The target is histidinol-phosphatase from the Terrabacteria group, an enzyme of histidine biosynthesis.

Target sequence, possibly a single domain: MIDTHVHTWRCRHATGTAAEYVAAAAARGVRMLGFAEHLPLPRDLLAEDPHAASYAMPESELPQYLSEVREAADGADADGVRVLAGVEADLHPGNEAHVRSLLTGLEVDFVMGSVHYVDGWAFDDPDRQAGYERWSADDLWERYFRDLTVAARSGIADVMAHPDLVKKFRCWPKRDPRELFAAFADAAAAAGVAVEVSTAGLRKPCAEIYPGDELLRMLRSRDVPVTVGSDAHRPEEIAYAYEQAVEALSRAGYRSAVVFVRRRMEEVGL

The starting design is an 81-residue helical minibinder: SKFINKMREYAEKFKNSDNPEVRRVLVEHRRKLAALEANARKPPSPETEAEIDALEEALIQQALQMLKAQERQDREEAAAQ

In silico complex, binder last:
């Protein structure tokens, strides 16, 4: 089993230390564990919306986060767990320069890119669901996938996280989304970026894996590599519904996944 | 700067608050804002940049504390209606 997307308490909305996640991974038989803690948000964004301080660690904690992950990695091989030290970078429009600045000189195994904002709104925050009243589902999906496609082209990320996250609160387009999927899949292929298959959506109102089967097939047809993550925010969530992720990968024609070690892609068994 | 202007807006927003937690935090918010403004006028250096970073982080936390304290009071007052 692999899980390339777990958080720690440092993001302010999760629990557990890196050591606790490694122990839980060992107990569940996870061989590859990737920490992808939220990269700090820019100070101007936090000044505008101080509640966003609950989405990520402050910049001052980034070195401590990486040190803790690496300390937990020491001796994890004896428990049968390979630990990867990563970050999850929000790549909403206008944030690329901030992310590049934080990544400059930062030694990580991988960068997971994500989009959690549309037009300044944190659309996946359960406490901000009133924002859906501003959008038709079709307009929100078009804007989200446009921003996600730009993020994939940026060259910043190794992996694009939970690519149809916009569906989380049962937000379904009425128009056929396949052109949006194709544009994203083409961008990921051209940029050499992998895509996460996330089981977290099975625990959300949408009750679906991210991405759904249609997008996953389009990724496969373009030879876009995939990884598997739980988006765990508690140690007991590690490898949640892993078998369902493997089944989704098999249906789309994938026989393996990837991970990244010091920003280099490695193929791994499911 | 946009950051300093936004922090001034929070100080103005809460200047007449009757919430004891907001009033206490506002005293410290004003002190740190003054310190940030003073450091912003200094020539750049690693020491000045580190101080600016620490002040900005503290100011964000203070703004959050004041907002949350006011939201709790507003919810309590609405529930008492």
């Amino acid at each position: 089993m692999i899980d390339t997307h777990v958080h720690t308490w440092r993001c302010r909305h999760a629990t557990g230390t890196a050591a606790e996640y490694v122990a839980a991974a060992a107990a569940r038989g996870v061989r590859m564990l990737g920490f992808a803690e939220h990269l700090p948000l820019p100070r101007d964004l936090l000044a505008e919306d101080p509640h966003a301080a609950s989405y990520a660690m402050p910049e001052s904690e980034l070195p401590q986060y990486l040190s803790e992950v690496r300390e937990a990695a020491d001796g994890a091989d004896a428990d049968g767990v390979r630990v990867l030290a990563g970050v999850e970078a929000d790549l909403h429009p206008g944030n690329e320069a901030h992310v590049r600045s934080l990544l400059t000189g930062l030694e990580v195994d991988f960068v997971m890119g994500s989009v959690h904002y549309v037009d300044g709104w944190a659309f996946d925050d359960p406490d901000r669901q009133a924002g859906y009243e501003r959008w038709s589902a079709d307009d929100l999906w078009e804007r989200y996938f446009r921003d996600l496609t730009v993020a994939a082209r940026s060259g910043i990320a190794d992996v694009m996280a939970h690519p149809d996250l916009v569906k989380k609160f049962r937000c379904w387009p009425k128009r056929d989304p396949r052109e949006l999927f194709a544009a994203f899949a083409d961008a990921a292929a051209a940029a050499g970026v992998a895509v996460e298959v996330s089981t977290a959506g099975l625990r959300k109102p949408c009750a679906e894996i991210y991405p759904g089967d249609e997008l996953l097939r389009m990724l496969r047809s373009r030879d876009v590599p995939v990884t598997v993550g739980s988006d765990a925010h508690r140690p007991e969530e590690i490898a949640y519904a892993y078998e369902q992720a493997v089944e989704a990968l098999s249906r789309a024609g994938y026989r393996s996944a990837v991970v990244f070690v010091r920003r280099r892609m490695e193929e791994v068994g499911l | 700067s946009k950051f300093i202007n936004k922090m001034r807006e929070y100080a103005e927003k809460f200047k007449n608050s009757d919430n004891p937690e907001v009033r206490r935090v506002l005293v410290e918010h004003r002190r740190k804002l003054a310190a940030l403004e003073a450091n912003a006028r200094k020539p750049p250096s690693p020491e000045t940049e580190a101080e600016i970073d620490a002040l900005e982080e503290a100011l964000i936390q203070q703004a959050l504390q004041m907002l949350k304290a006011q939201e709790r009071q507003d919810r309590e007052e609405a529930a008492a209606q």

The site is a mostly helical stretch of the target from R43 to S60, where charged R43 and E48 lie near nonpolar L46, A47 and P50. Binder helices 1 and 3 face it. All structures and outcomes here are a model's predictions, plausible but untested by experiment.

## Mutant 1

Problem: What do E51A, Q61E and A78E, all in binder helix 3, do to the starting design?

Solution: They are computed to be neutral. Only Q61 reached the target, grazing its A53, and none of the replacements makes steady contact. Binder E57 gains a hydrogen bond to the target's E59 backbone, while binder E71 loses one to target H51. The starting design stays.

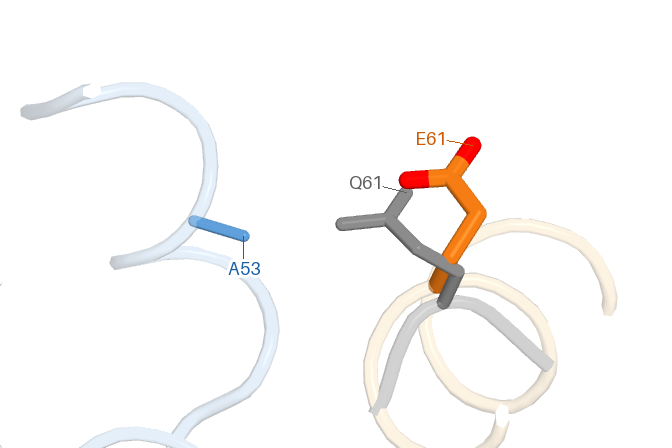
Q61E near target A53, with the old side chain gray, the new one orange and target residues blue. Dashes in these pictures mark polar contacts in a single prediction; the discussion ignores those that don't recur across predictions.

## Mutant 2

Problem: How does the binder take F3Y, K6P and L67Y?

Solution: The combination is expected to hurt greatly, and the model cannot place it reliably. Originally, F3 rests on target R43 and A47, K6 forms a salt bridge with target E48, and L67 covers target P50. Proline removes that charge and may distort helix 1.

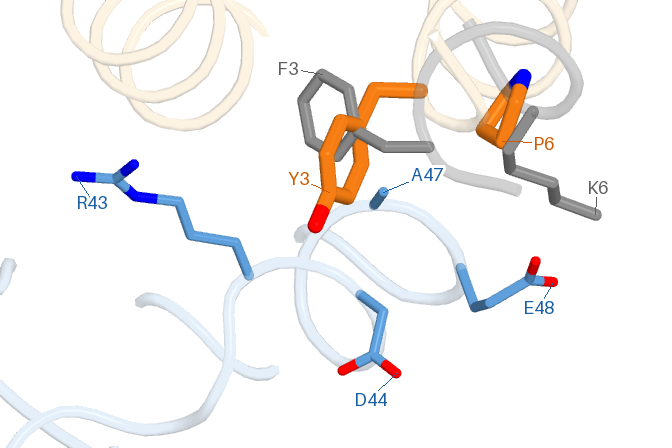
F3Y and K6P beside target R43, D44, A47 and E48.

## Mutant 3

Problem: What if K6P is paired with E57N?

Solution: This is computed to be very unfavorable, leaving the binding mode uncertain. Binder E57 had a salt bridge to target R43 and hydrogen bonds to target S60. Asparagine is shorter and uncharged, though the recurring proline could be responsible.

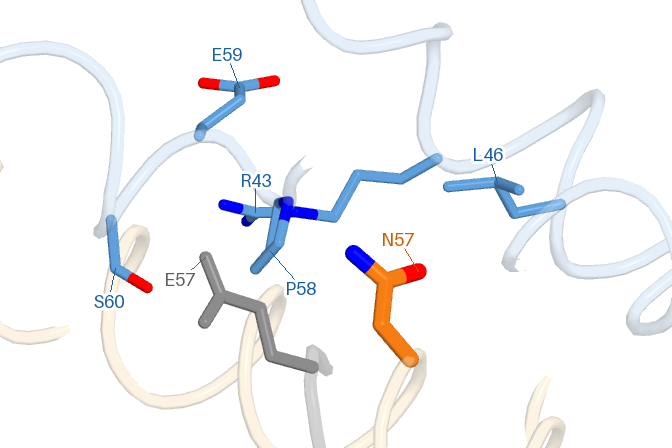
E57N, overlaid on the earlier pose, with target R43, L46, P58, E59 and S60.

## Mutant 4

Problem: What follows from D53S, A63L and E71A in helix 3?

Solution: They are expected to hurt badly, with no dependable placement. Serine cannot keep D53's salt bridge to target R43, nor alanine E71's hydrogen bond to target H51. Leucine may also crowd target P50, where little A63 fitted.

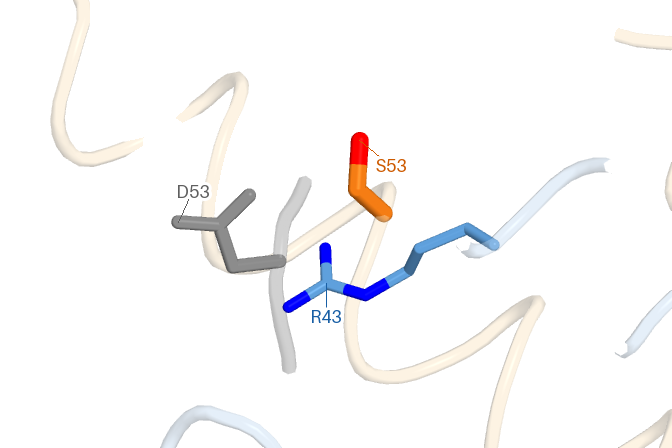
D53S, overlaid on the earlier pose, beside target R43.

## Mutant 5

Problem: How do F3I and E57S compare with the best design so far?

Solution: They are computed to make little difference and are not kept. Isoleucine preserves F3's packing on target R43 and A47 and adds D44, while binder I60 gains target A47. Serine gives up E57's salt bridge and hydrogen bonds, so these seem dispensable, or offset by the new packing.

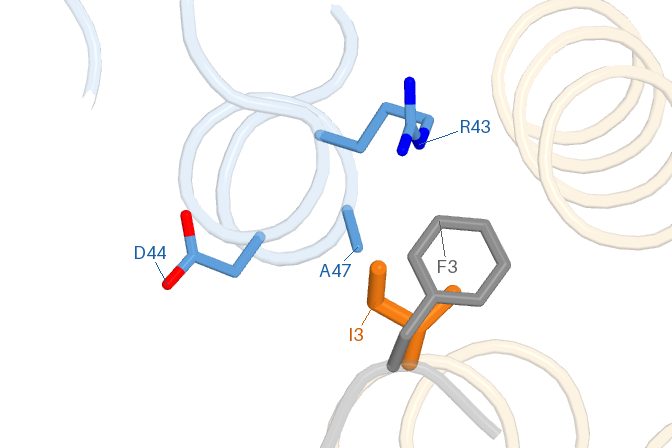
F3I beside target R43, D44 and A47.

## Mutant 6

Problem: What happens when K6M, E56L and E57V replace charges with nonpolar groups?

Solution: The result is computed to be strongly unfavorable, and no convincing complex emerges. The salt bridges from K6 to target E48, and from E56 and E57 to target R43, become impossible. Those target charges probably make poor neighbors for greasy side chains.

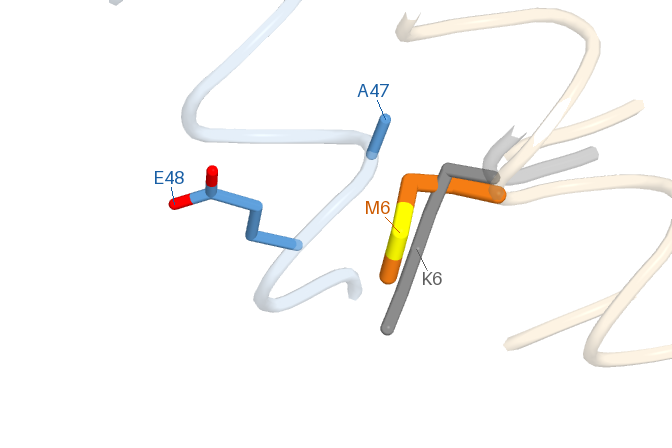
K6M beside target A47 and E48.

## Mutant 7

Problem: What about E56R, L67E and K68R?

Solution: These are expected to hurt severely, leaving the pose unresolved. Arginine replaces the acid that paired with target R43, inviting repulsion, and glutamate puts charge where leucine covered nonpolar target P50. K68 had no steady contact to lose.

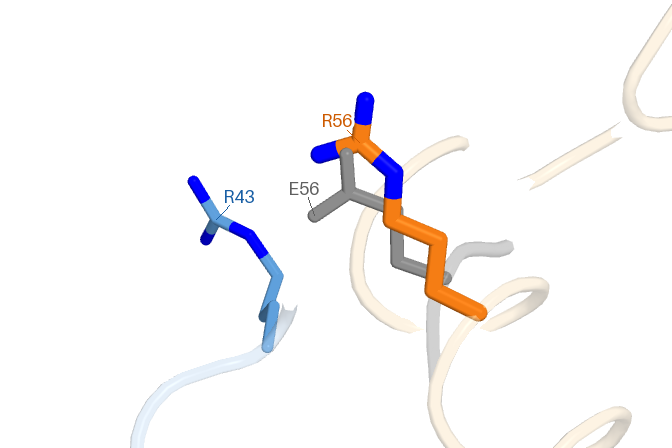
E56R beside target R43.

## Mutant 8

Problem: What is the effect of Q62L and A78E in helix 3?

Solution: The pair is computed to be highly favorable and becomes the best design so far. Neither position holds a contact with the target, before or after, so contacts do not explain it. Leucine might stabilize the binder's fold. A78E also appeared in neutral mutant 1, which hints at Q62L without isolating it.

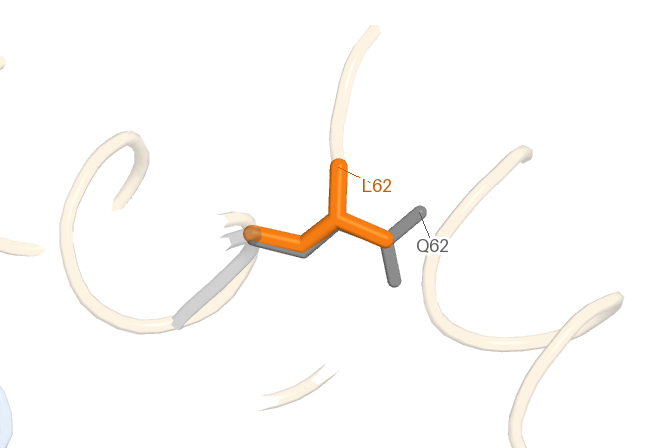
Q62L, with no target residue close enough to draw.

## Mutant 9

Problem: Building on mutant 8, what do V27P in helix 2 and E51A and D53R in helix 3 bring?

Solution: They are expected to help, and all are carried forward as the best design so far. Binder positions 27 and 51 stay off the interface. D53R trades a salt bridge for a like charge near target R43, and binder E57 loses its bridge to R43 too. The contacts cannot account for the gain, but they leave binder E56 as R43's remaining acidic partner.

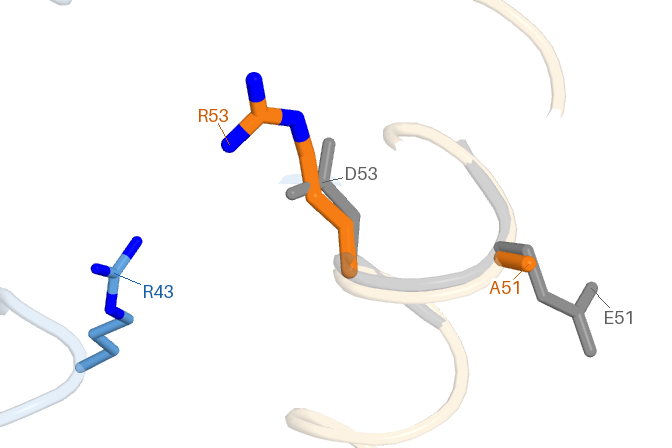
D53R and E51A, with target R43.

## Mutant 10

Problem: How does mutant 9 respond to Y10H and R53N?

Solution: The change is computed to be unfavorable. Binder Y10 hydrogen-bonds to the backbone of target A47 and E48 and lies against P50. Shorter histidine misses E48, a plausible cost. Asparagine only brushes target R43, and removing the like charge does not bring a net gain.

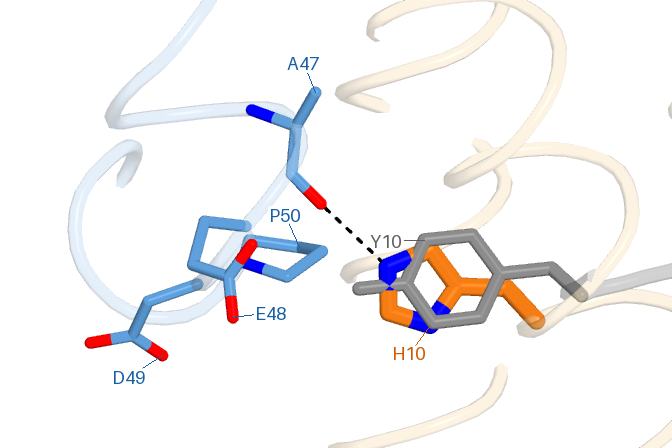
Y10H beside target A47, E48, D49 and P50.

## Mutant 11

Problem: What comes of K6E, M7L and A63E?

Solution: They are expected to hurt a great deal, and the model finds no trustworthy arrangement. K6E turns attraction to target E48 into likely repulsion. M7L reshapes the side chain resting on target A47, and A63E brings charge near target P50.

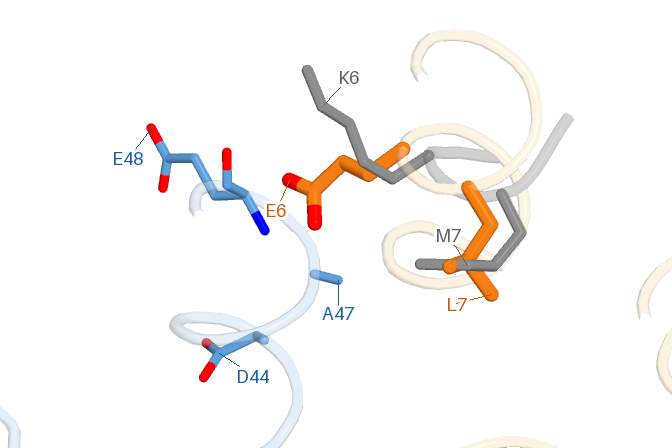
K6E and M7L beside target D44, A47 and E48.

## Mutant 12

Problem: How do F3Y, E56K and E71D fare together?

Solution: They are computed to be very unfavorable, with the binder's position in doubt. Tyrosine adds a hydroxyl where F3 meets target R43 and A47. Lysine cannot keep E56's salt bridge to R43, and aspartate may be too short to reach target H51.

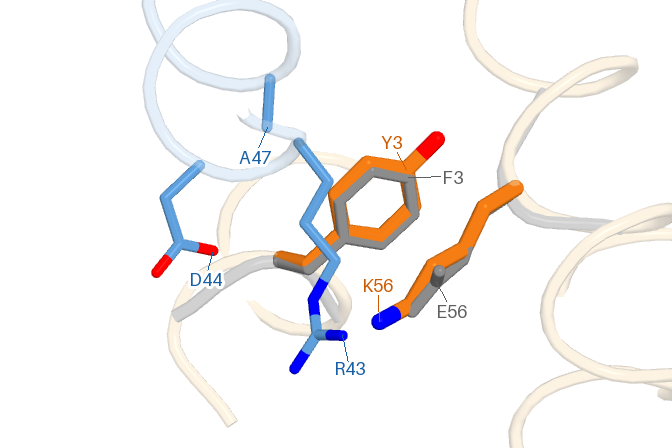
F3Y and E56K, overlaid on the earlier pose, with target R43, D44 and A47.

## Mutant 13

Problem: And F3Y with E57H and E71H?

Solution: This mutant is expected to hurt heavily and again lacks a reliable pose. Histidines replace the glutamates that hydrogen-bonded to target S60 and H51. Every mutant with F3Y has fared this way, whereas F3I was tolerated, suggesting that position 3 prefers a purely nonpolar group.

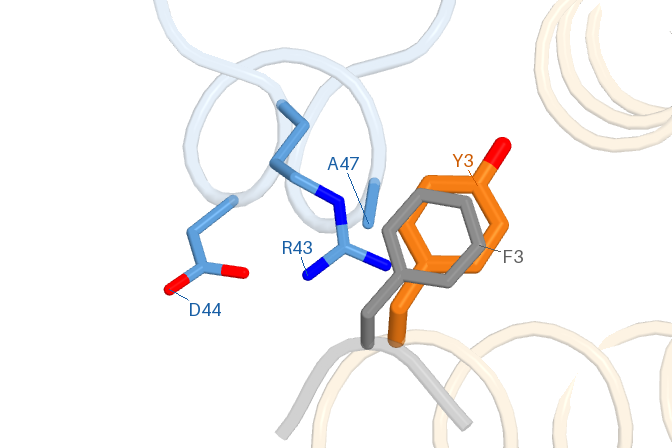
F3Y beside target R43, D44 and A47.

## Mutant 14

Problem: What do K2A, A63M and L64V do?

Solution: They are computed to be markedly unfavorable. K2A drops a faint contact with target D44. Methionine presses on target P50, and valine touches target P50 and A53 where L64 touched P50 and H51. Binder L67 and E71 also lose H51, and Y10 loses its bond to target E48. New contacts by binder E57 and I60 apparently cannot compensate.

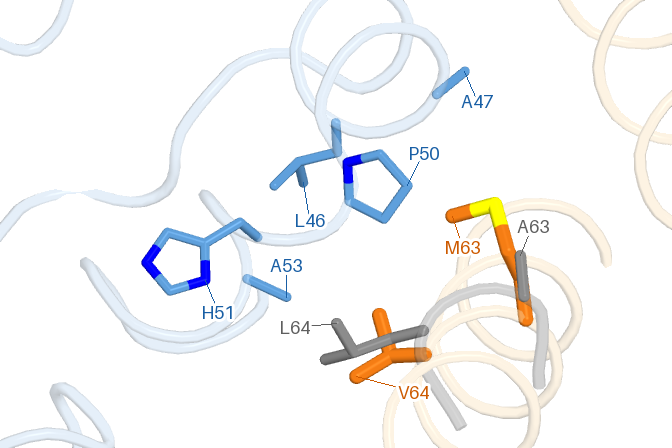
L64V and A63M with target L46, A47, P50, H51 and A53.

## Mutant 15

Problem: What is the effect of K6R, I60Y and L64M?

Solution: They are expected to hurt substantially, and no clear pose results. Arginine keeps the charge facing target E48, but tyrosine may be too bulky where I60 meets target L46. Methionine also alters the fit against target P50 and H51.

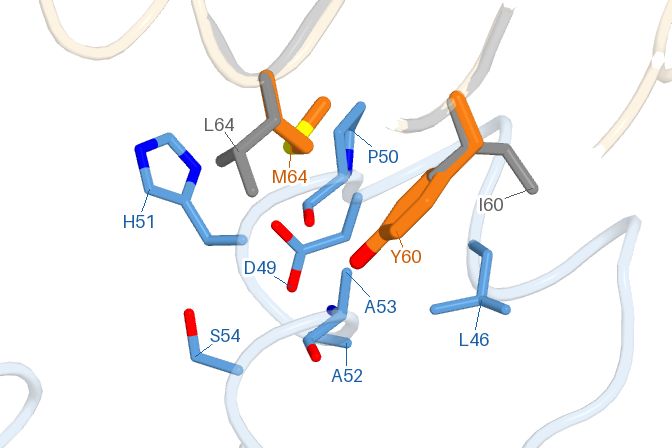
I60Y and L64M, overlaid on the earlier pose, with target L46 and D49 through S54.

## Mutant 16

Problem: What if E56K and E71R turn acids into bases?

Solution: The swap is computed to be strongly unfavorable. Lysine lies against target R43 without the salt bridge. Arginine merely skims target H51, losing the hydrogen bond, and binder L67 slips off H51 too. Both reversals plausibly contribute.

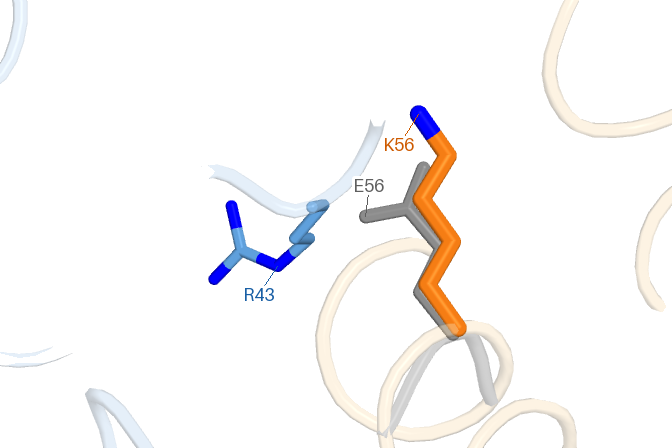
E56K beside target R43.

## Mutant 17

Problem: How do M7F, L64M and E71H turn out?

Solution: They are expected to hurt. Phenylalanine only grazes target A47, where methionine packed, and binder K6 loses A47 too. M64 shifts from target H51 to A53, binder L67 leaves H51, and binder H71 only brushes target D127. Gains elsewhere, including binder F3 on target D44, seem insufficient.

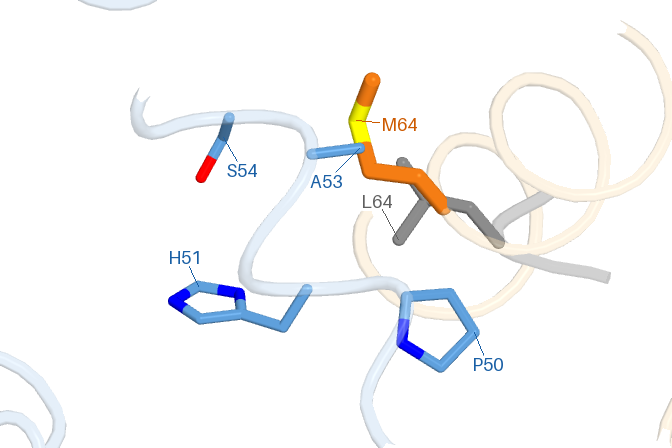
L64M beside target P50, H51, A53 and S54.

## What the target wants

The best design overall is mutant 9, carrying V27P, E51A, D53R, Q62L and A78E. It is computed to be far more favorable than the start, with a confidently modelled interface.

Final sequence: SKFINKMREYAEKFKNSDNPEVRRVLPEHRRKLAALEANARKPPSPETEAAIRALEEALIQLALQMLKAQERQDREEEAAQ

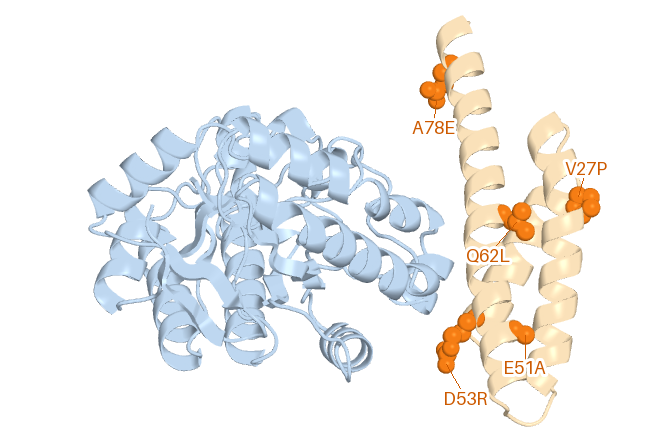
The final complex, with the target pale blue, the binder pale orange and changed side chains as orange spheres.

Mutations always came in groups, so single-position preferences are inferences. On binder helix 1, the predictions favor nonpolar phenylalanine or isoleucine at 3 and methionine at 7 over target A47, lysine at 6 against target E48, and tyrosine at 10 to reach the target backbone.

On helix 3, they favor glutamate at 56 against target R43, isoleucine at 60 on target L46, small alanine at 63, and leucines at 64 and 67 with glutamate at 71 around target P50 and H51. Binder positions 53 and 57 appear not to need their salt bridges, and the gains came mostly with mutations away from the interface.

The predictions argue against proline at binder position 6, tyrosine at 3, charge reversal at 6 or 56, extra bulk at 60 or 63, and mutations that pull helix 3 off target H51.